Mutations in a minibinder designed against a Dietzia glutaredoxin domain

The target was a glutaredoxin domain-containing protein from Dietzia, with the sequence: MRIIMATTATCSVCPHVMKQLDKRGITYEAIDVTVDEAMRDLMVNQLGRLQAPAFVLLDGDDIATATVLDHCGSYDKSRLLDWQSQLAQTAA

The starting binder, an 86-residue design, had the sequence: SSAIYKLLKKAHDKFKKLVKEGKKKEAKDAGDIAALEFAGASDYFKKKAKGKDDDDDKDVEKVILEMMKEFLKEYEKVLKEMKKAS

Co-folded model of the target and the binder:
């Protein structure tokens, strides 16, 4: 399982959100969806999201084929902490 | 502001070119990129306007907002055409 934060170059709030994620010990990957075609396809075509930041919980290494377990369109602290708890349980 | 305008214009121009050439899949993808960039720029100007009265960049903001309105009309048409499978 992996947590992905979708970003763009024009997302002014994204640096602040990343600082909050780091402060809370959340393990995530930031991916610029204007550069990464697979992540853009997932965000726009599968999830219908057109604004950063957005968060996706994936089960799988290849974004094009991974299973979307959950997603949200803004920084939702309780949801992301729950996802991090799930990651920690399966990391062993 | 000038760097944001150049980025948006480049994305918008690429989208319009692909629409004119009839390359529907590529036009939709370029449109997705432009939509993502416009959403961020819109949020940036909303935040800036709230924090300030003495900024003289309102002409650039107006140009960007007009470009966004034009883009959204075309983008909506592209999305409708791609979804005509129903």
């Amino acid at each position: 399982m992996r947590i992905i934060m979708a970003t763009t170059a024009t997302c002014s709030v994204c640096p602040h959100v990343m600082k909050q994620l780091d402060k809370r010990g959340i393990t995530y990957e930031a991916i610029d969806v204007t550069v990464d075609e697979a992540m853009r396809d997932l965000m726009v075509n599968q999830l219908g999201r057109l604004q950063a930041p957005a968060f996706v919980l994936l089960d799988g290494d290849d974004i094009a084929t991974a299973t979307v377990l959950d997603h949200c369109g803004s920084y939702d602290k309780s949801r992301l902490l729950d996802w991090q708890s799930q990651l920690a349980q399966t990391a062993a | 502001s000038s760097a944001i305008y150049k980025l948006l214009k480049k994305a918008h121009d690429k989208f319009k070119k692909l629409v004119k050439e009839g390359k529907k899949k590529e036009a939709k993808d370029a449109g997705d990129i432009a939509a993502l960039e416009f959403a961020g720029a819109s949020d940036y100007f909303k935040k800036k306007a709230k924090g300030k009265d003495d900024d003289d960049d309102k002409d650039v903001e107006k140009v960007i907002l007009e470009m966004m309105k034009e883009f959204l009309k075309e983008y909506e048409k592209v999305l409708k055409e791609m979804k005509k499978a129903s």

Every structure and binding outcome described here was computed, and nothing was measured.

The first variant, D32->M with L36->M, was predicted to be highly unfavorable for binding compared with the starting design, the initial reference. Binder D32 had rested against target V44, and binder L36 against target T8, V33, R40 and L50. Methionine is longer and more flexible than either and may have fitted poorly, but the variant could not be placed reliably on the target.

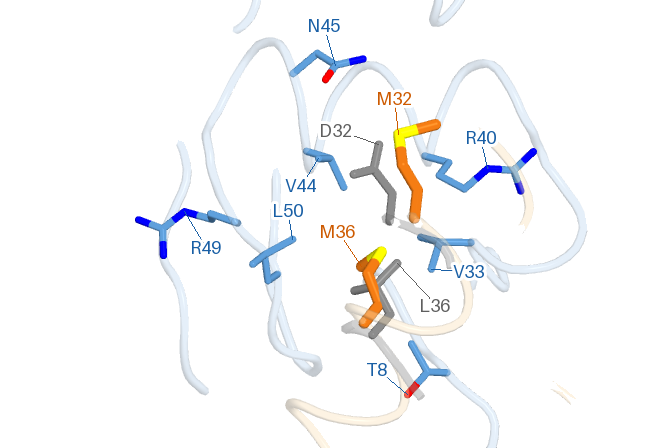
L36->M and D32->M, with old side chains gray, new ones orange, and target residues including V33, V44 and L50 blue. These views use one predicted model apiece and draw its polar contacts as dashes; a bond that most other predictions lack is treated as absent in the text.

Relative to the reference, L7->I, H12->N and E37->D together seemed to favor the modelled complex, and this variant became the reference. I7 reached target T10, which L7 had not done consistently. D37 kept the backbone hydrogen bond to T10, and its packing shifted from target T34 to T10. Position 12 made no lasting contact in either form. A closer fit around T10 may explain the gain.

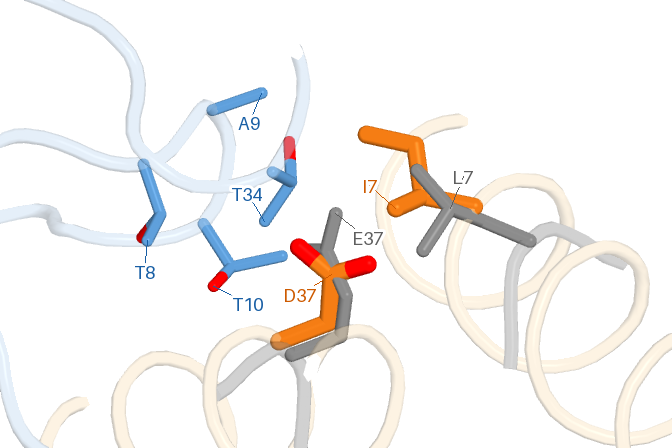
E37->D and L7->I beside target T8, A9, T10 and T34.

When Y44->T and Y75->I were introduced, predicted binding weakened sharply. Binder Y44 had lain against target S12, while Y75, on the third helix, only grazed target L50. No dependable complex emerged. Losing two large rings could have affected the interface, the binder's own packing, or both.

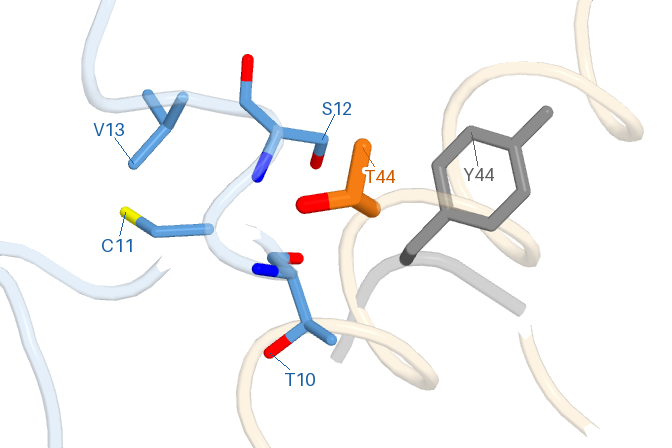
Y44->T overlaid on the reference pose, near target T10, C11, S12 and V13.

The outcome of I33->W with A39->H was a large loss of predicted binding. Binder I33 had fitted against target T34 and R40, and A39 against target Q51. Both mutations put rings where smaller aliphatic groups already touched the target, so crowding is plausible, although the variant's position was too uncertain to show it.

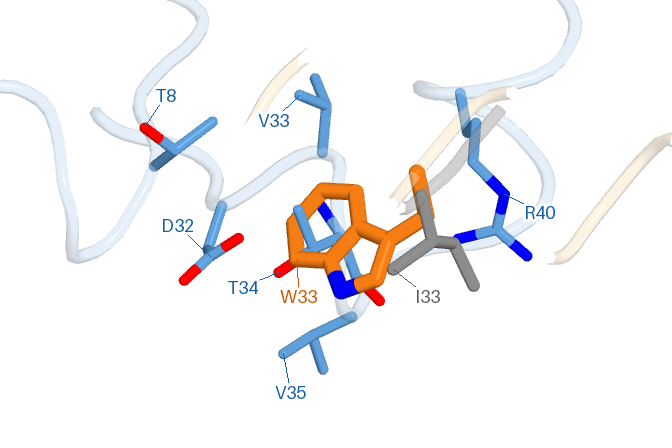
I33->W superposed on the reference pose, near target V33, T34 and R40.

Against the reference, the L36->I and D37->M variant ranked far lower for predicted binding. Binder L36 had touched target V33, T34, R40 and L50; isoleucine kept V33 and L50 and added T8, but lost T34 and R40. M37 retained the backbone bond and packing at target T10 and also reached T34. Isoleucine branches close to the backbone, which may have suited this helical site poorly.

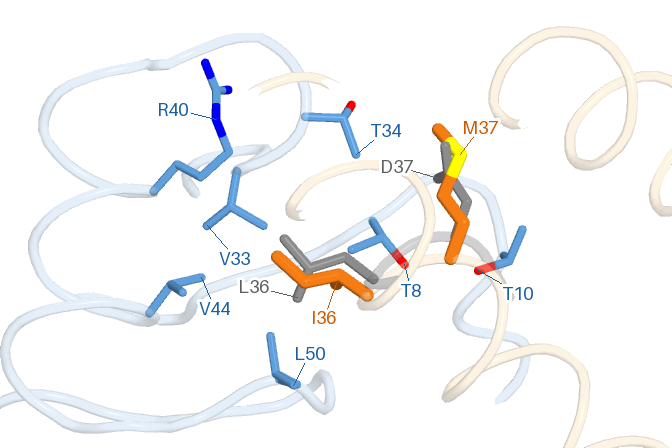
L36->I and D37->M among target T8, T10, V33, T34, R40 and L50.

The pair D37->I and Y44->E was computed to be strongly unfavorable for binding. I37 held the backbone bond to target T10, which needs no particular side chain, and touched T10 and T34. However, E44 lost the tyrosine's contact with target S12, and binder I7 came away from T10. Thinner coverage of this target loop may have been the cost.

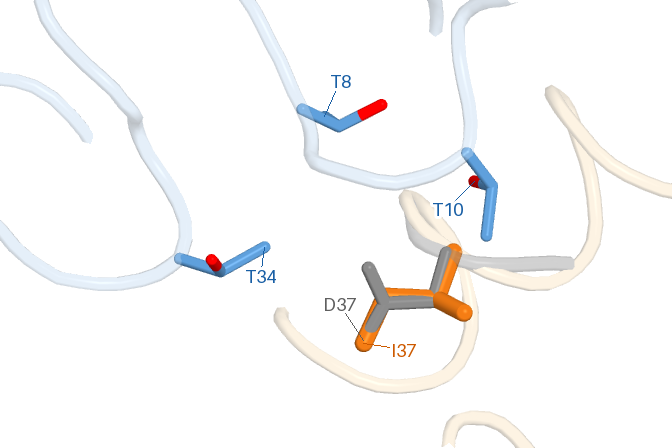
D37->I beside target T8, T10 and T34.

Compared with the reference, D29->H with L36->R appeared to disfavor the modelled complex heavily. Binder D29 had formed a salt bridge with target R40, and L36 had packed against the same arginine. The mutations removed that negative charge and put a positive one on a partly hydrophobic patch. Either could explain why no convincing binding mode was found.

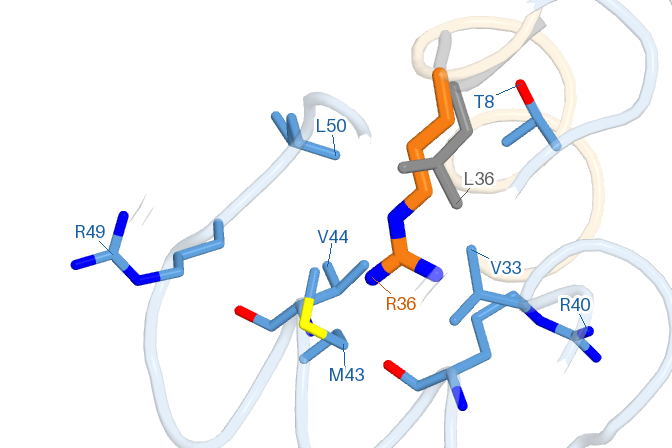
L36->R laid over the reference pose, near target V33, R40, V44 and L50.

With K28->I and D29->P in place, predicted binding was much weaker, and the binder had no well-defined placement. Isoleucine could not supply the hydrogen bond from binder K28 to target N45, nor proline the salt bridge to target R40. Proline may also have distorted the second helix, which carried most of the interface.

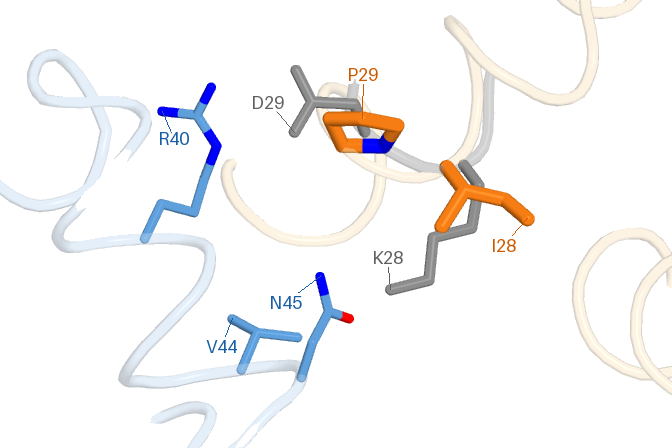
K28->I and D29->P overlaid on the reference pose, facing target R40, V44 and N45.

The result of L36->F, E66->K and L72->Q was no real change in predicted binding, so the reference stayed. Phenylalanine kept target V33 and L50 and gave up T34 and R40 for T8, M43, V44, R49 and Q51. Binder positions 66 and 72 had no persistent target contact before or after. The ring covered more surface, but the contacts do not explain why this brought no gain.

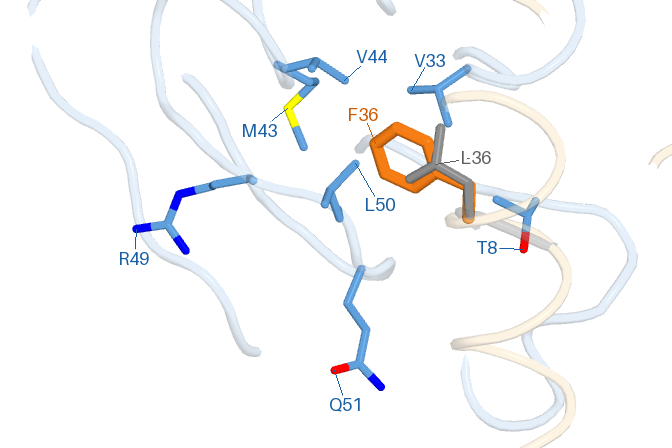
L36->F among target T8, V33, M43, V44, R49, L50 and Q51.

Set beside the reference, the A35->S and L36->W variant ranked about equally for predicted binding and was not kept. Tryptophan reached the same target residues as phenylalanine, plus A6 and A52. Binder position 35 just brushed target L50 as either alanine or serine. The site seemed to have room for a large aromatic group.

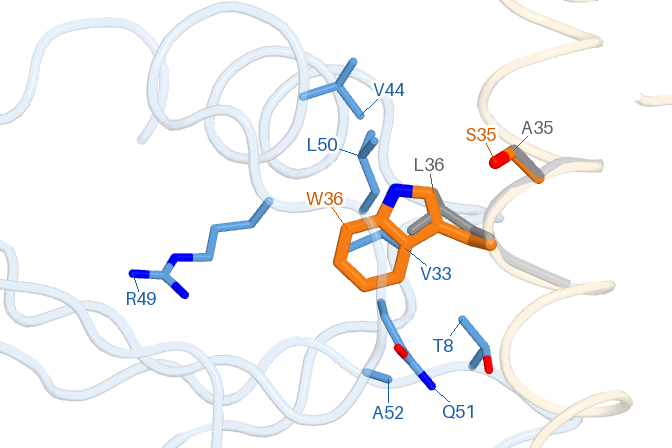
L36->W and A35->S near target T8, V33, V44, L50, Q51 and A52.

The combination of L36->V and G40->A was predicted to be very unfavorable for binding. Like isoleucine, valine touched only target T8, V33 and L50, losing T34 and R40. Binder G40 had skimmed target T10, whereas alanine met target C11. Valine may have underfilled its site, or the added methyl at position 40 may have crowded the loop.

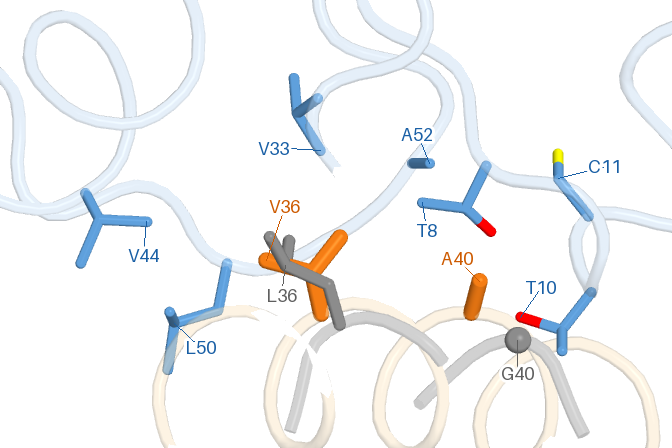
L36->V and G40->A near target T8, T10, C11, V33 and L50.

Relative to the reference, A35->D with Y44->H seemed to work strongly against the modelled complex, leaving its geometry unresolved. Aspartate brought a charge to a position that had lightly touched hydrophobic target L50, and histidine shrank the ring that had covered target S12. Either might have been costly.

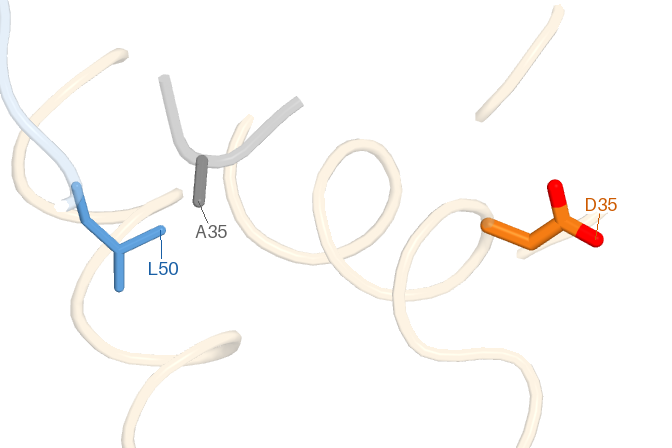
A35->D superposed on the reference pose, beside target L50.

When K24->L and L72->Q were introduced, predicted binding improved, and this variant became the reference. Neither binder position touched the target consistently before or after, so the contacts offer no explanation. An effect through the binder's own structure is possible. L72->Q had already appeared in a neutral variant, but with other mutations, so its contribution remained unclear.

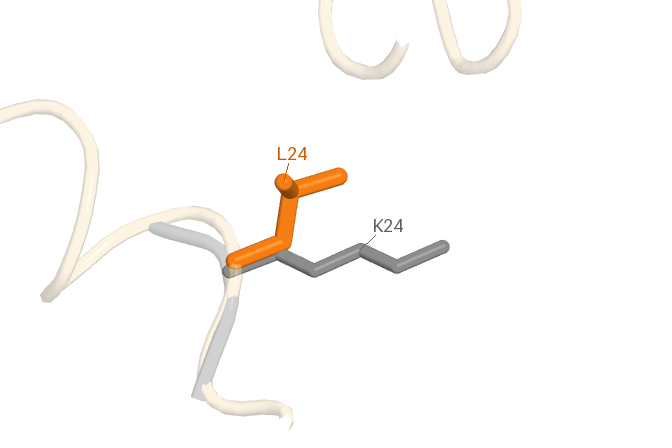
K24->L, with no target residue close enough to be drawn.

The outcome of D32->P, D37->E and K47->E was a steep fall in predicted binding. P32 still met target V44, E37 added another hydrogen bond to target T10 and regained T34, and position 47 still grazed target V13. Binder L8 and A35 gained packing against target T10 and L50, respectively, but binder K28 lost its hydrogen bond to target N45. A proline one turn from K28 may have disturbed the helix enough to outweigh the additions.

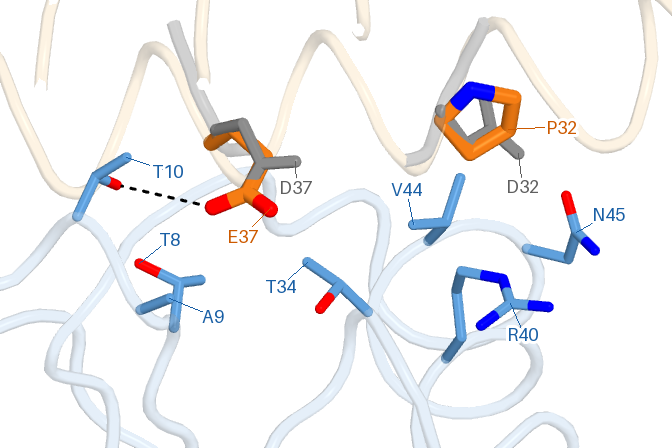
D37->E and D32->P near target T10, T34, R40, V44 and N45.

Benchmarked against the reference, the L8->A and L36->F variant ranked higher for predicted binding and replaced it. In this reference, binder L36 had touched target V33, R40 and L50; phenylalanine exchanged R40 for T8, M43, V44, R49 and Q51. Position 8 had no stable contact either way. Elsewhere, binder I4 settled against target T10, D32 against R40, and A35 against L50. The ring and smaller residue 8 may together have let the helices seat better, but the earlier neutral variant containing F36 cautions against crediting the ring alone.

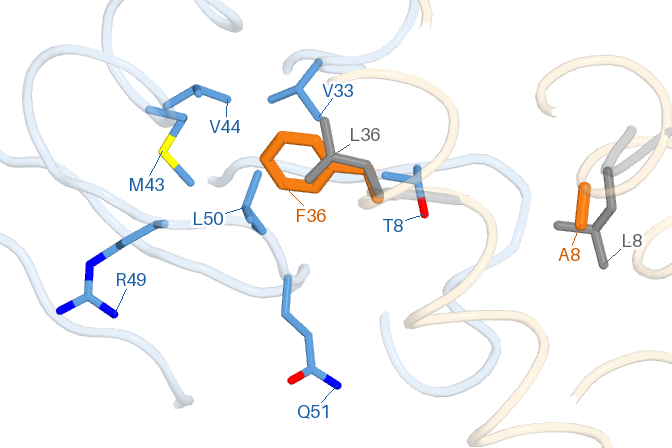
L36->F and L8->A, with target T8, V33, M43, V44, R49, L50 and Q51.

The trio D29->E, F36->S and I64->S was computed to be highly unfavorable for binding, with no trustworthy pose. Serine removed the ring that had spanned target V33, M43, V44 and L50, probably leaving a gap. Glutamate preserved the charge facing target R40 but lengthened the side chain. Binder I64 had no regular target contact, though it may have supported the fold.

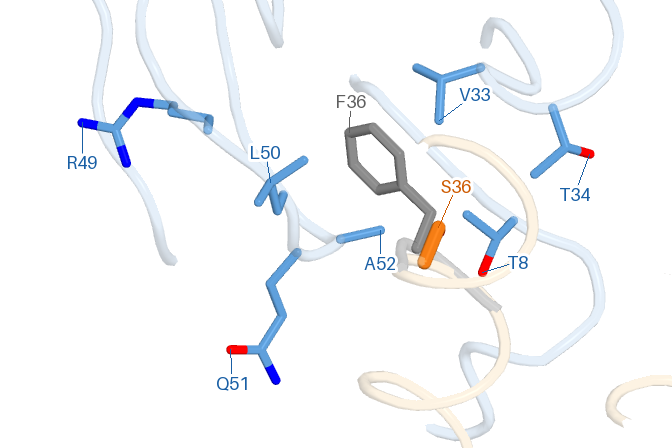
F36->S laid over the reference pose, near target T8, V33, L50 and Q51.

Compared with the reference, D29->Y with G40->Y seemed to disfavor the modelled complex severely. One tyrosine removed the charge pairing with target R40, and the other put a bulky ring where glycine had lain just within reach of target T10. A lost salt bridge and a clash are both plausible, but the binder could not be positioned with any certainty.

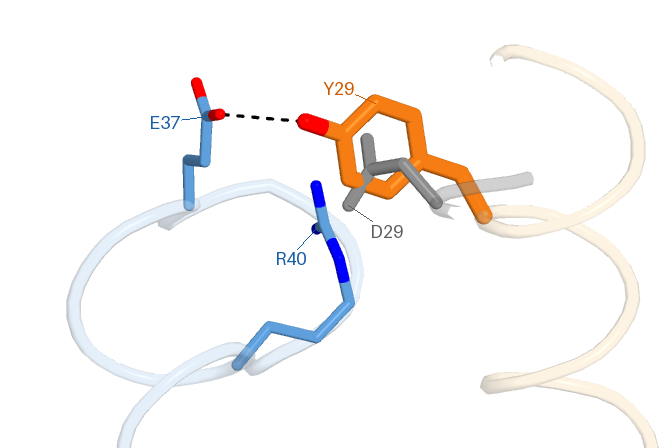
D29->Y overlaid on the reference pose, beside target E37 and R40.

The best design overall carried L7->I, L8->A, H12->N, K24->L, L36->F, E37->D and L72->Q. It ranked far above the start for predicted binding, with a confidently modelled interface. Its sequence was: SSAIYKIAKKANDKFKKLVKEGKLKEAKDAGDIAAFDFAGASDYFKKKAKGKDDDDDKDVEKVILEMMKEFQKEYEKVLKEMKKAS

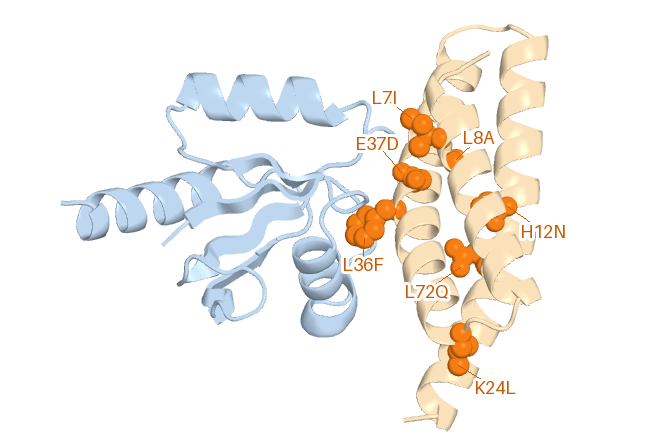
The final complex, with the target pale blue, the binder pale orange, and side chains that differ from the start as orange spheres.

Mutations always came in groups, so preferences at single positions remain inferences. The predictions favored an interface built on the binder's second helix, with a large hydrophobic residue at 36 against target V33, M43, V44, L50 and their neighbors. Phenylalanine served in the best design, and leucine and tryptophan were tolerated. Variants with methionine, isoleucine, valine, serine or arginine there all fared much worse.

Around that center, the models favored keeping binder D29 paired with target R40, K28 hydrogen-bonded to N45, D32 against R40 and V44, and I33 against T34 and R40. Small binder residues at 35 and 39 suited target L50 and Q51, and binder D43 also hydrogen-bonded to Q51. At the target's T10 loop, the favored arrangement had binder I4 and I7 against T10, a short aspartate at 37 with its backbone bonded to T10, glycine at 40, and tyrosine at 44 over target S12. The predictions argued against proline in the second helix, added bulk at 33, 39 or 40, a charge at 35, and replacing D29 or Y44.